Designing an antibody Fv against sporulation protein YqfC

How can an antibody cover greasy side chains without stranding the charges beside them? That is the problem at this site on YqfC from Clostridia, where strands rich in isoleucine and phenylalanine meet loops carrying arginine, serine and glutamate. Burying hydrocarbon is generally favorable, but a polar group that loses its water needs a new partner.

Target sequence: MEEKGERLKLSFGNMLEIPREILMDLPKITLIGDQQFIMENHRGIIEFTGNKVRIAAASGEVEVRGNGLVIRSIFSEEIVLEGKIGSVSFVG

Starting Fv: VH: QVQLVQSGAEVKKPGSSVKVSCKASGGTFGNYFVSWVRQAPGQGLEWMGWIIPRAGLTNYAQKFQGRVIITADESSNTAYMELNSLKSEDTAVYYCAKDPDRDDDYGGGGSFGLAAIWGQGTMVTVSS VL: DIVLTQTPLSLPVSLGDQASISCRSSQSLVSSRGNTYLHWYLQKPGQSPKLLIYKASNRASGVPDRFSGSGSGTDFTLKISRVEAEDLGVYFCSQSFDLLPVTFGAGTKLELK

Structure prediction before any mutation:
């Protein structure tokens, strides 16, 4: 393993590692059951209702659908939603 | 660069209302906060509230709850702050400020609550 | 609400002096991810506030390196290593922690002796 521009490595002769710069820019989503949604690497909030939340990402949007959705917490590094989560979709 | 241009100075009587506009030019407000902050003569800065313009989501300081209405019109790229039931102690300069998005040149990425770009301010004088 | 206490409220200096301004928060401004939501602004006479330092220690674009921010949890310091005439004005700290109401310190006026 080497730090010279990390690479994805295949199991046959190489392991592919996604470059750290790319991983740091992708949305990282954590679901705690269907009750809590946590998104890191967001680009702010596009739309918010109790049934639908659209959150910007580097290359598209993340859409959360459900019921009783509220914003529990807002930081530059993460947004936390609570409510009854029905679906999470990557759009764009 | 995004610039925020506010409406002109106003003189108001007690009990009336004022609506200050804040237009973004050279870009958009983005997906973060647009905040309203006021400063009475010789005094410090006082946060009134914020809006996430596309979402229409607002948060108001308790002191202004029930008297302030913050709105935004995406089609005109303009945010508004309306303050009702004006009193003489509402005499102040009113600022709009936006959080930076990734494309704003402030030195970092997008950030909630940073207020990196400020309008020129709007003097509102409340006198009888 | 989070209270920010700035000291001193007035700081008379000579040009070329080092200046140090304190901001103390009534509660921690560090998120669970380790970022600090304390910022510094300079307001020159007749002007809007301008961002100097964000998230405790990061200089905004175009801010000279004679400005530095430091601090932990609740205690924060802005330092100017060599005061120039253009640095005169009122310095405010501000916090933007989570969904809590945004608050400002009372300000520190940096002025000539």

The prefixes H: and L: mark the binder's heavy and light chains, numbered sequentially along each chain, and unprefixed residues belong to the target. Every structure here is computed, and every reported effect rests on a model's assessment of the interface, with nothing measured. Each variant is built on and compared with the working design, the best so far, which is initially the starting Fv.

1. What does H:Y32E + L:S32R do in CDR-H1 and CDR-L1? Prediction: the variant ranks worse. H:Tyr32 lies against Arg43 and Gly44, whereas glutamate finds no lasting partner, and nearby H:Asn31 loses its backbone hydrogen bond to Ile45. L:Arg32 turns a marginal contact with Glu78 into a salt bridge, which apparently cannot make up for the losses.

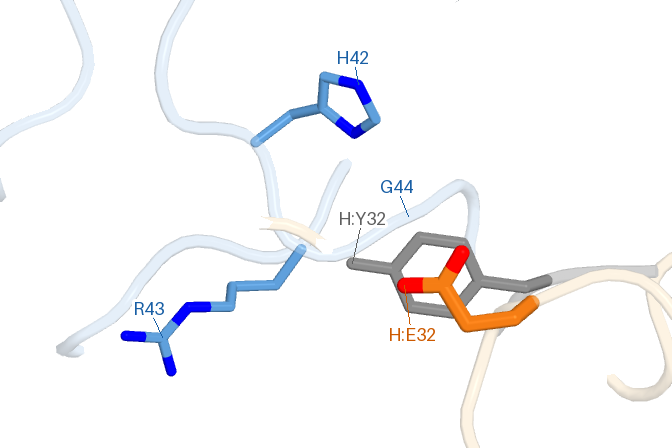
H:Y32E beside His42, Arg43 and Gly44, with the old side chain gray, the new one orange and target residues blue. The close-ups each come from a single predicted structure, whose polar contacts are dashed; some don't hold up in repeat predictions, and the text doesn't count them.

2. How does the light chain respond to L:S31D + L:F97L? Prediction: the modelled interface deteriorates sharply. L:Ser31 touches Phe75 and hydrogen-bonds to Glu77, while aspartate keeps neither contact, plausibly because the acids repel. In CDR-L3, leucine only grazes the Phe75 ring that L:Phe97 rests against. L:Arg33 also loses its salt bridge to Glu78.

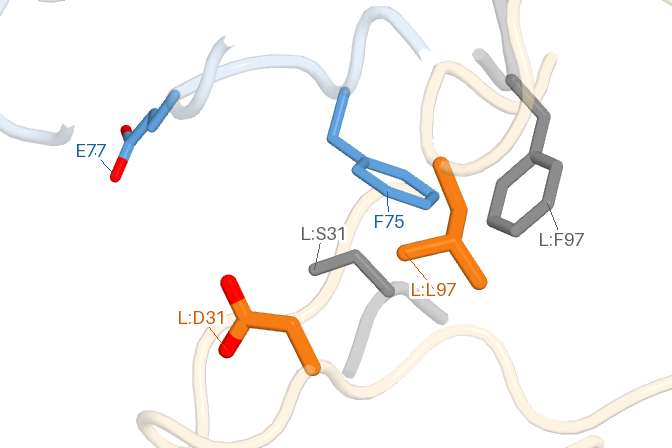
L:S31D + L:F97L near Phe75 and Glu77.

3. What follows from H:F112G + L:L99A in the two CDR3 loops? Prediction: affinity is expected to fall steeply. H:Phe112 nestles among His42, Gly44, Ile45, Ile74 and Ile79, and L:Leu99 covers Ile71 and Ile74. Glycine and alanine scarcely reach the target, so much of this hydrophobic patch probably goes uncovered.

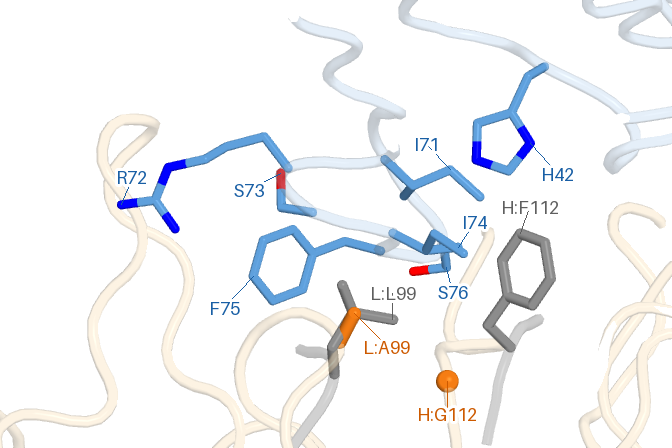
H:F112G + L:L99A with His42 and the stretch from Ile71 to Ser76.

4. And if the pair is H:F112G + L:Y37M? Prediction: the calculation strongly disfavors it. In the working design, L:Tyr37 of CDR-L1 leans on Phe75 and hydrogen-bonds to Glu77 and the Ser76 backbone. Methionine lacks the hydroxyl for this, and glycine removes the H:Phe112 ring. The model finds no reliable placement, so the new contacts are unknown.

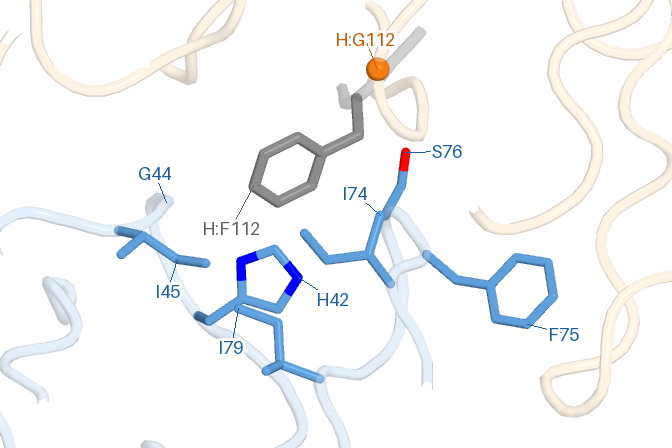
H:F112G laid onto the working design's pose, among His42, Ile45, Ile74 and Ile79.

5. What happens with H:R102Y + L:S31Y? Prediction: the variant ranks better and becomes the working design. In CDR-H3, H:Arg102 forms a salt bridge with Asp25 but sits against the like-charged Arg43. Tyrosine gives up the bridge and hydrogen-bonds to Arg43 instead. L:Tyr31 trades serine's bond to Glu77 for one to Glu78 and spreads across Phe75, Glu77 and Glu78. Relieved repulsion and broader packing may both contribute.

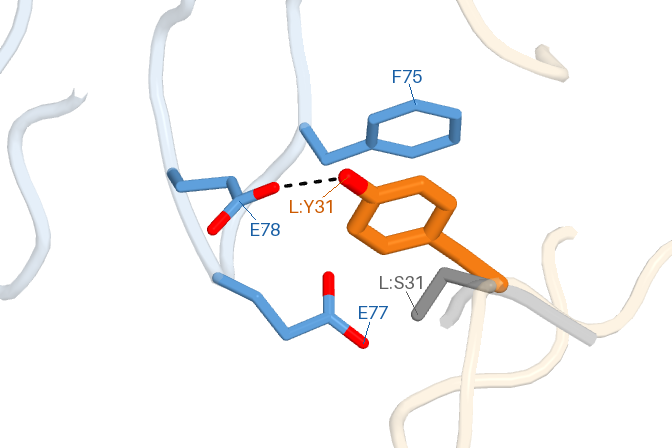
L:S31Y alongside Phe75, Glu77 and Glu78.

6. Where does H:Y32S + L:D98L leave the interface? Prediction: it ranks far worse, with no trustworthy model of the complex. Before mutation, H:Tyr32 covers Arg43 and bonds to the Gly44 backbone, while L:Asp98 in CDR-L3 touches Ser73 and Phe75 and bonds to the Ile74 backbone. Serine is probably too short for the first role, and leucine's side chain cannot hydrogen-bond.

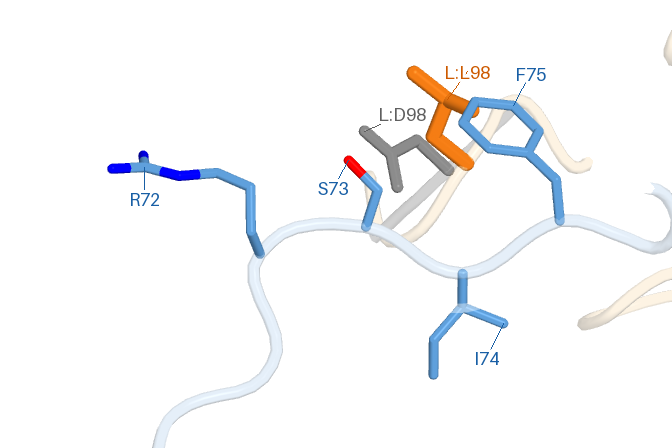
L:D98L superposed on the working design's pose, near Ser73, Ile74 and Phe75.

7. How does H:I52M + L:L99S fare? Prediction: it is expected to hurt considerably. In CDR-H2, methionine keeps the contact of H:Ile52 with Ile45 and extends to Ile74. Serine, however, loses leucine's hold on Ile71 and only brushes Ile74. Lost hydrophobic cover is a likely cause, though methionine may share the blame.

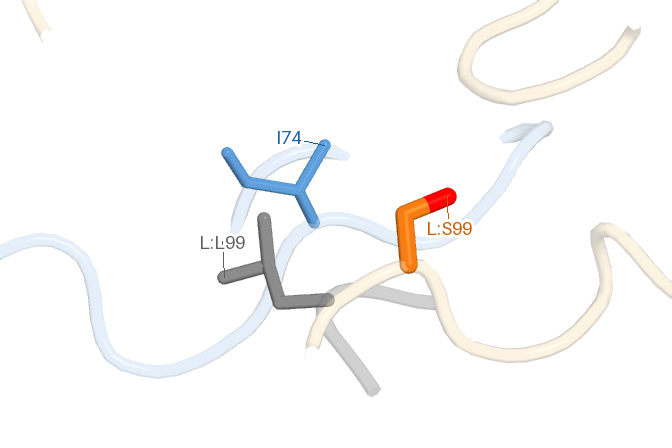
L:L99S near Ile74, with the earlier binder laid onto the new pose.

8. What is the effect of H:F33L + L:D98K? Prediction: computed affinity decreases greatly. H:Phe33 in CDR-H1 meets Ile74, which leucine fails to hold. L:Lys98 still touches Phe75 but drops aspartate's bond to the Ile74 backbone, so both mutations loosen contact with the same target residue. The backbone bond between H:Ala55 and Ile46 disappears too.

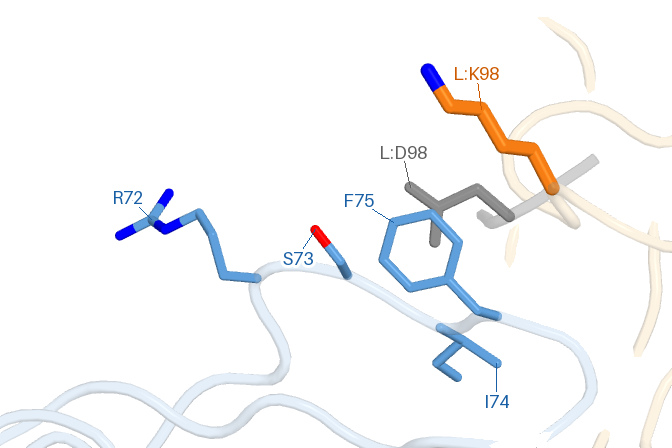
L:D98K beside Arg72, Ser73, Ile74 and Phe75.

9. What about the aromatic substitutions L:Y37H + L:D98W? Prediction: the variant is heavily disfavored, and its placement is too uncertain to read. Histidine may fall short of Ser76 and Glu77, which L:Tyr37 reaches with its hydroxyl. Tryptophan puts a bulky ring where a small carboxylate meets the Ile74 backbone.

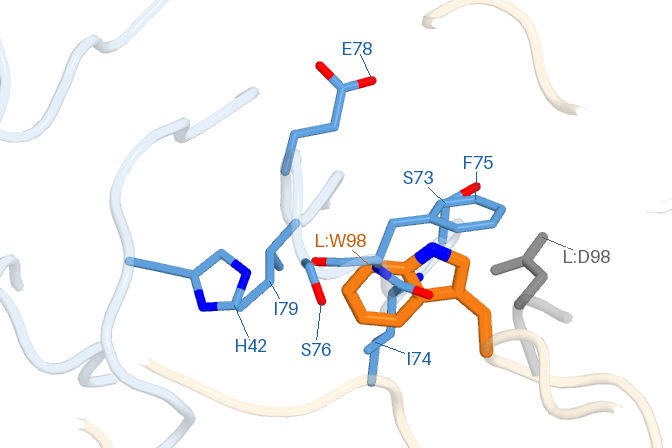
L:D98W overlaid on the working design's pose, with Ser73, Ile74, Phe75 and nearby residues.

10. What comes of H:N31Y + H:A55Y in CDR-H1 and CDR-H2? Prediction: the ranking drops a long way. H:Asn31 and H:Ala55 make backbone-to-backbone hydrogen bonds with Ile45 and Ile46, respectively. Such bonds require a close approach that large rings could obstruct, although the model offers no dependable arrangement to check.

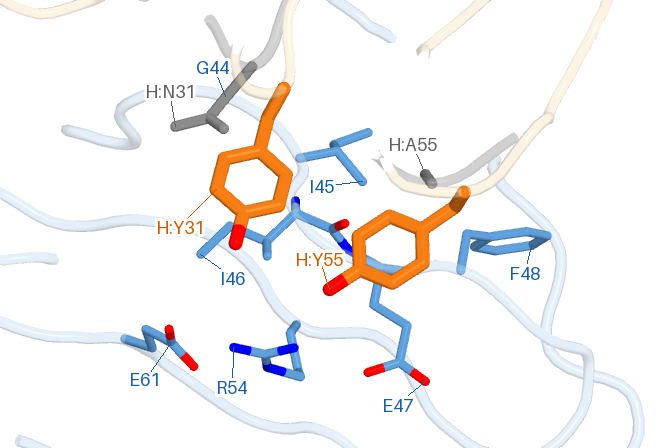
H:N31Y + H:A55Y placed on the working design's pose, along Gly44 to Phe48.

11. How does the calculation treat H:Y32N + L:L99S? Prediction: the modelled interface deteriorates markedly. Asparagine retains none of tyrosine's contacts with Arg43 and Gly44, and H:Asn31 loses its hold on Ile45. This time L:Ser99 touches Ile74 and bonds to its backbone, but Ile71 is again released. The new bond seems insufficient to offset the lost packing.

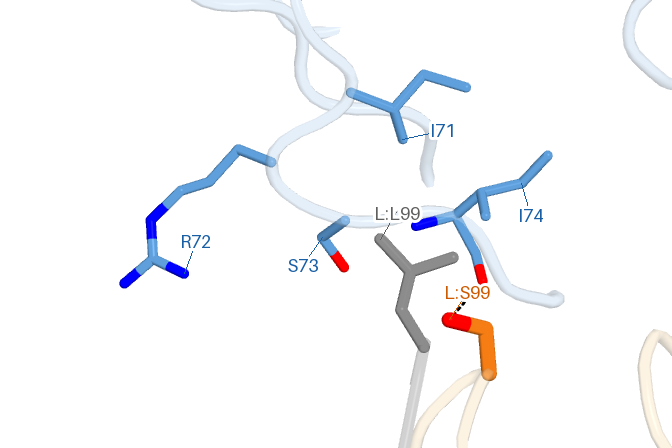
L:L99S with Ile71, Arg72, Ser73 and Ile74.

12. Does L:Y31A + L:F97P change the ranking? Prediction: it ranks worse. Alanine still touches Phe75 but gives up tyrosine's contacts with Glu77 and Glu78, and proline hardly meets Phe75, where L:Phe97 makes firm contact. L:Arg33 gains salt bridges to Glu40 and Glu78, which may soften the loss.

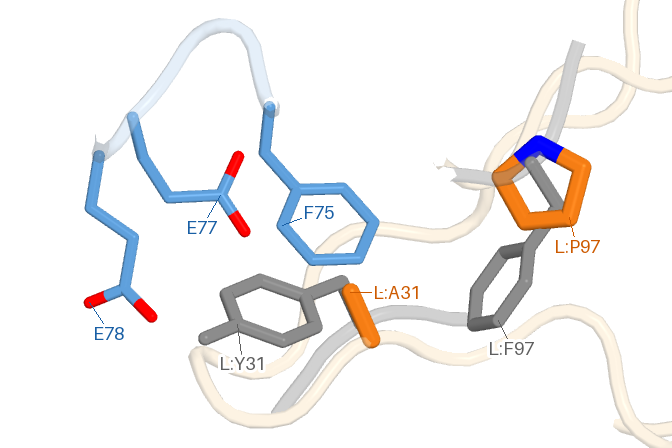
L:Y31A + L:F97P next to Phe75, Glu77 and Glu78.

13. What should we expect from H:Y102P + L:D98L? Prediction: the pair is expected to hurt badly, and the model cannot settle on a complex. Proline cannot supply tyrosine's hydrogen bond to Arg43 and may reshape CDR-H3. Leucine again removes the carboxylate facing the Ile74 backbone.

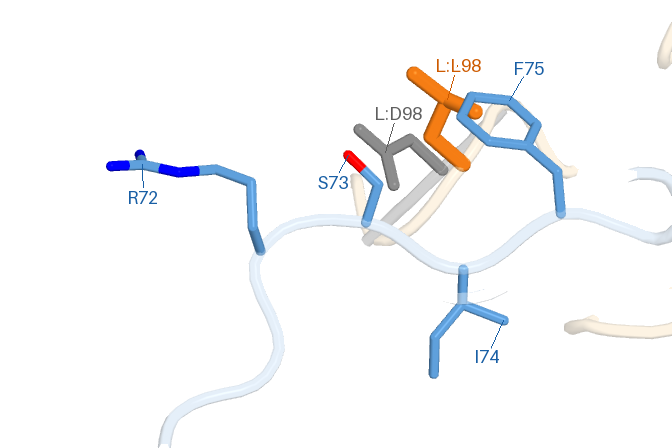
L:D98L set onto the working design's pose, near Arg72 to Phe75.

14. What does H:A55G + L:N35K bring? Prediction: modelled affinity increases, and this becomes the working design. Glycine loses alanine's backbone bond to Ile46 and only skims Glu47, yet its neighbors gain: H:Ile52 reaches Phe48, H:Arg54 reaches Glu47 and H:Asn31 reaches Ile46. Removing the methyl may let CDR-H2 settle differently. In CDR-L1, lysine keeps asparagine's packing and backbone bond with Glu77 but loses the side-chain bond. Its charge may suit this acidic patch, though no salt bridge appears. Neither mutation can be credited alone.

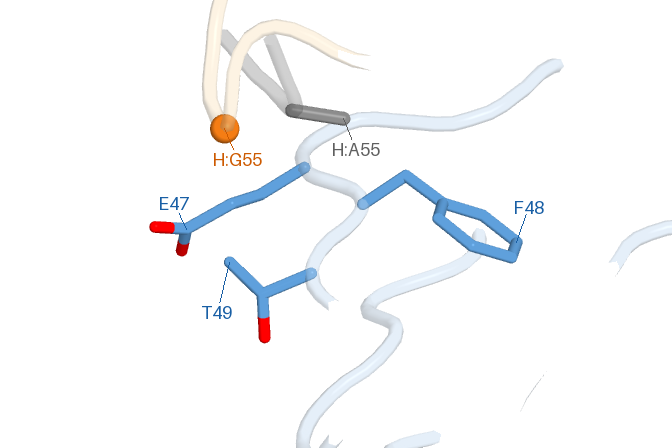
H:A55G near Glu47, Phe48 and Thr49, with the earlier binder laid onto the new pose.

15. How does H:L57V + L:Y31K compare? Prediction: it ranks much worse, without a credible binding geometry. H:Leu57 in CDR-H2 spans Phe48 and Ile71, which valine may be too short to do. Lysine offers a charge complementary to Glu77 and Glu78 but sacrifices the flat ring that L:Tyr31 lays across them and Phe75.

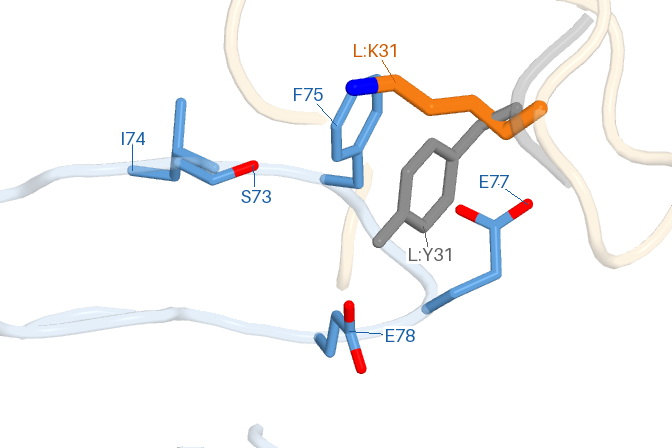
L:Y31K transferred onto the working design's pose, near Phe75, Glu77 and Glu78.

16. What results from L:Y31T + L:Y37N? Prediction: the calculation disfavors it by a wide margin and leaves the placement unresolved. Both tyrosines touch Phe75 while hydrogen-bonding to a glutamate, L:Tyr31 to Glu78 and L:Tyr37 to Glu77. Threonine and asparagine remain polar but probably lack the reach to do both jobs.

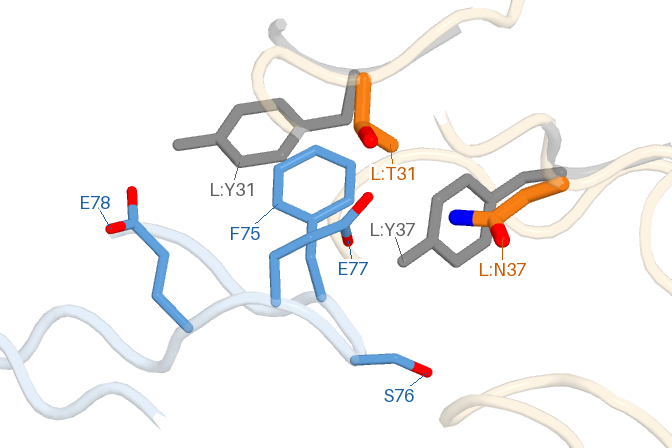
L:Y31T + L:Y37N mapped onto the working design's pose, beside Phe75 to Glu78.

17. How does CDR-H3 respond to H:Y102K + H:F112S? Prediction: a large decrease in computed affinity. Lysine loses tyrosine's hold on Arg43, perhaps through charge repulsion, and serine leaves the phenylalanine's hydrophobic niche, only grazing Gly44 and Ser76. The binder shifts, pulling H:Asn31 off Ile45 and H:Tyr32 off Arg43.

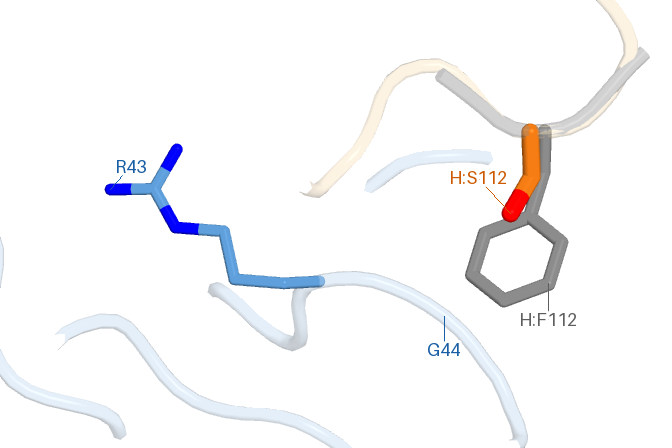
H:F112S near Arg43 and Gly44, with the earlier binder laid onto the new pose.

The best design is variant 14, carrying H:R102Y + L:S31Y + H:A55G + L:N35K. It ranks far better than the start, and its interface is modelled with confidence.

Final Fv: VH: QVQLVQSGAEVKKPGSSVKVSCKASGGTFGNYFVSWVRQAPGQGLEWMGWIIPRGGLTNYAQKFQGRVIITADESSNTAYMELNSLKSEDTAVYYCAKDPDYDDDYGGGGSFGLAAIWGQGTMVTVSS VL: DIVLTQTPLSLPVSLGDQASISCRSSQSLVYSRGKTYLHWYLQKPGQSPKLLIYKASNRASGVPDRFSGSGSGTDFTLKISRVEAEDLGVYFCSQSFDLLPVTFGAGTKLELK

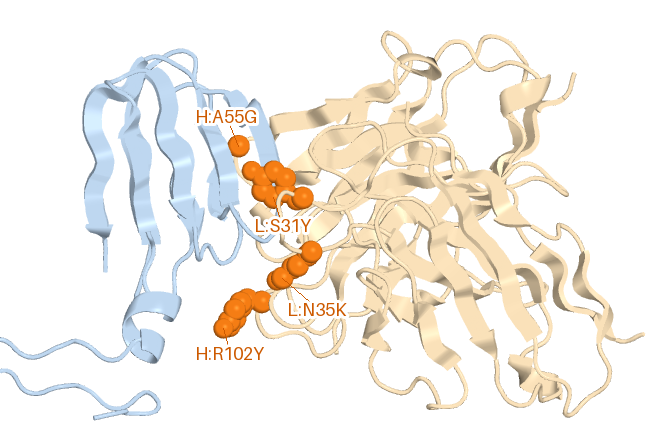
The final complex, with the target pale blue, the binder pale orange and side chains that differ from the start as orange spheres.

So what does this target want? Since all mutations come in pairs, each position's role is an inference. The predictions favor large hydrophobic side chains over Ile45, Phe48, Ile71 and Ile74, supplied by H:Phe112, H:Phe33, H:Ile52, H:Leu57 and L:Leu99, with L:Phe97 against Phe75. At the polar margins they favor tyrosines that both pack and hydrogen-bond: H:Tyr32 and H:Tyr102 around Arg43, and L:Tyr31 and L:Tyr37 along Phe75 to Glu78. They also favor keeping L:Asp98 against the Ile74 backbone and compact residues at H:31 and H:55, while L:Lys35 sits acceptably beside Glu77.

The calculations argue against shrinking the hydrophobic anchors, crowding the backbone around Ile45 and Ile46, and placing positive charge by Arg43 or negative charge by Glu77. Above all, they discourage trading an aromatic contact for a complementary charge alone.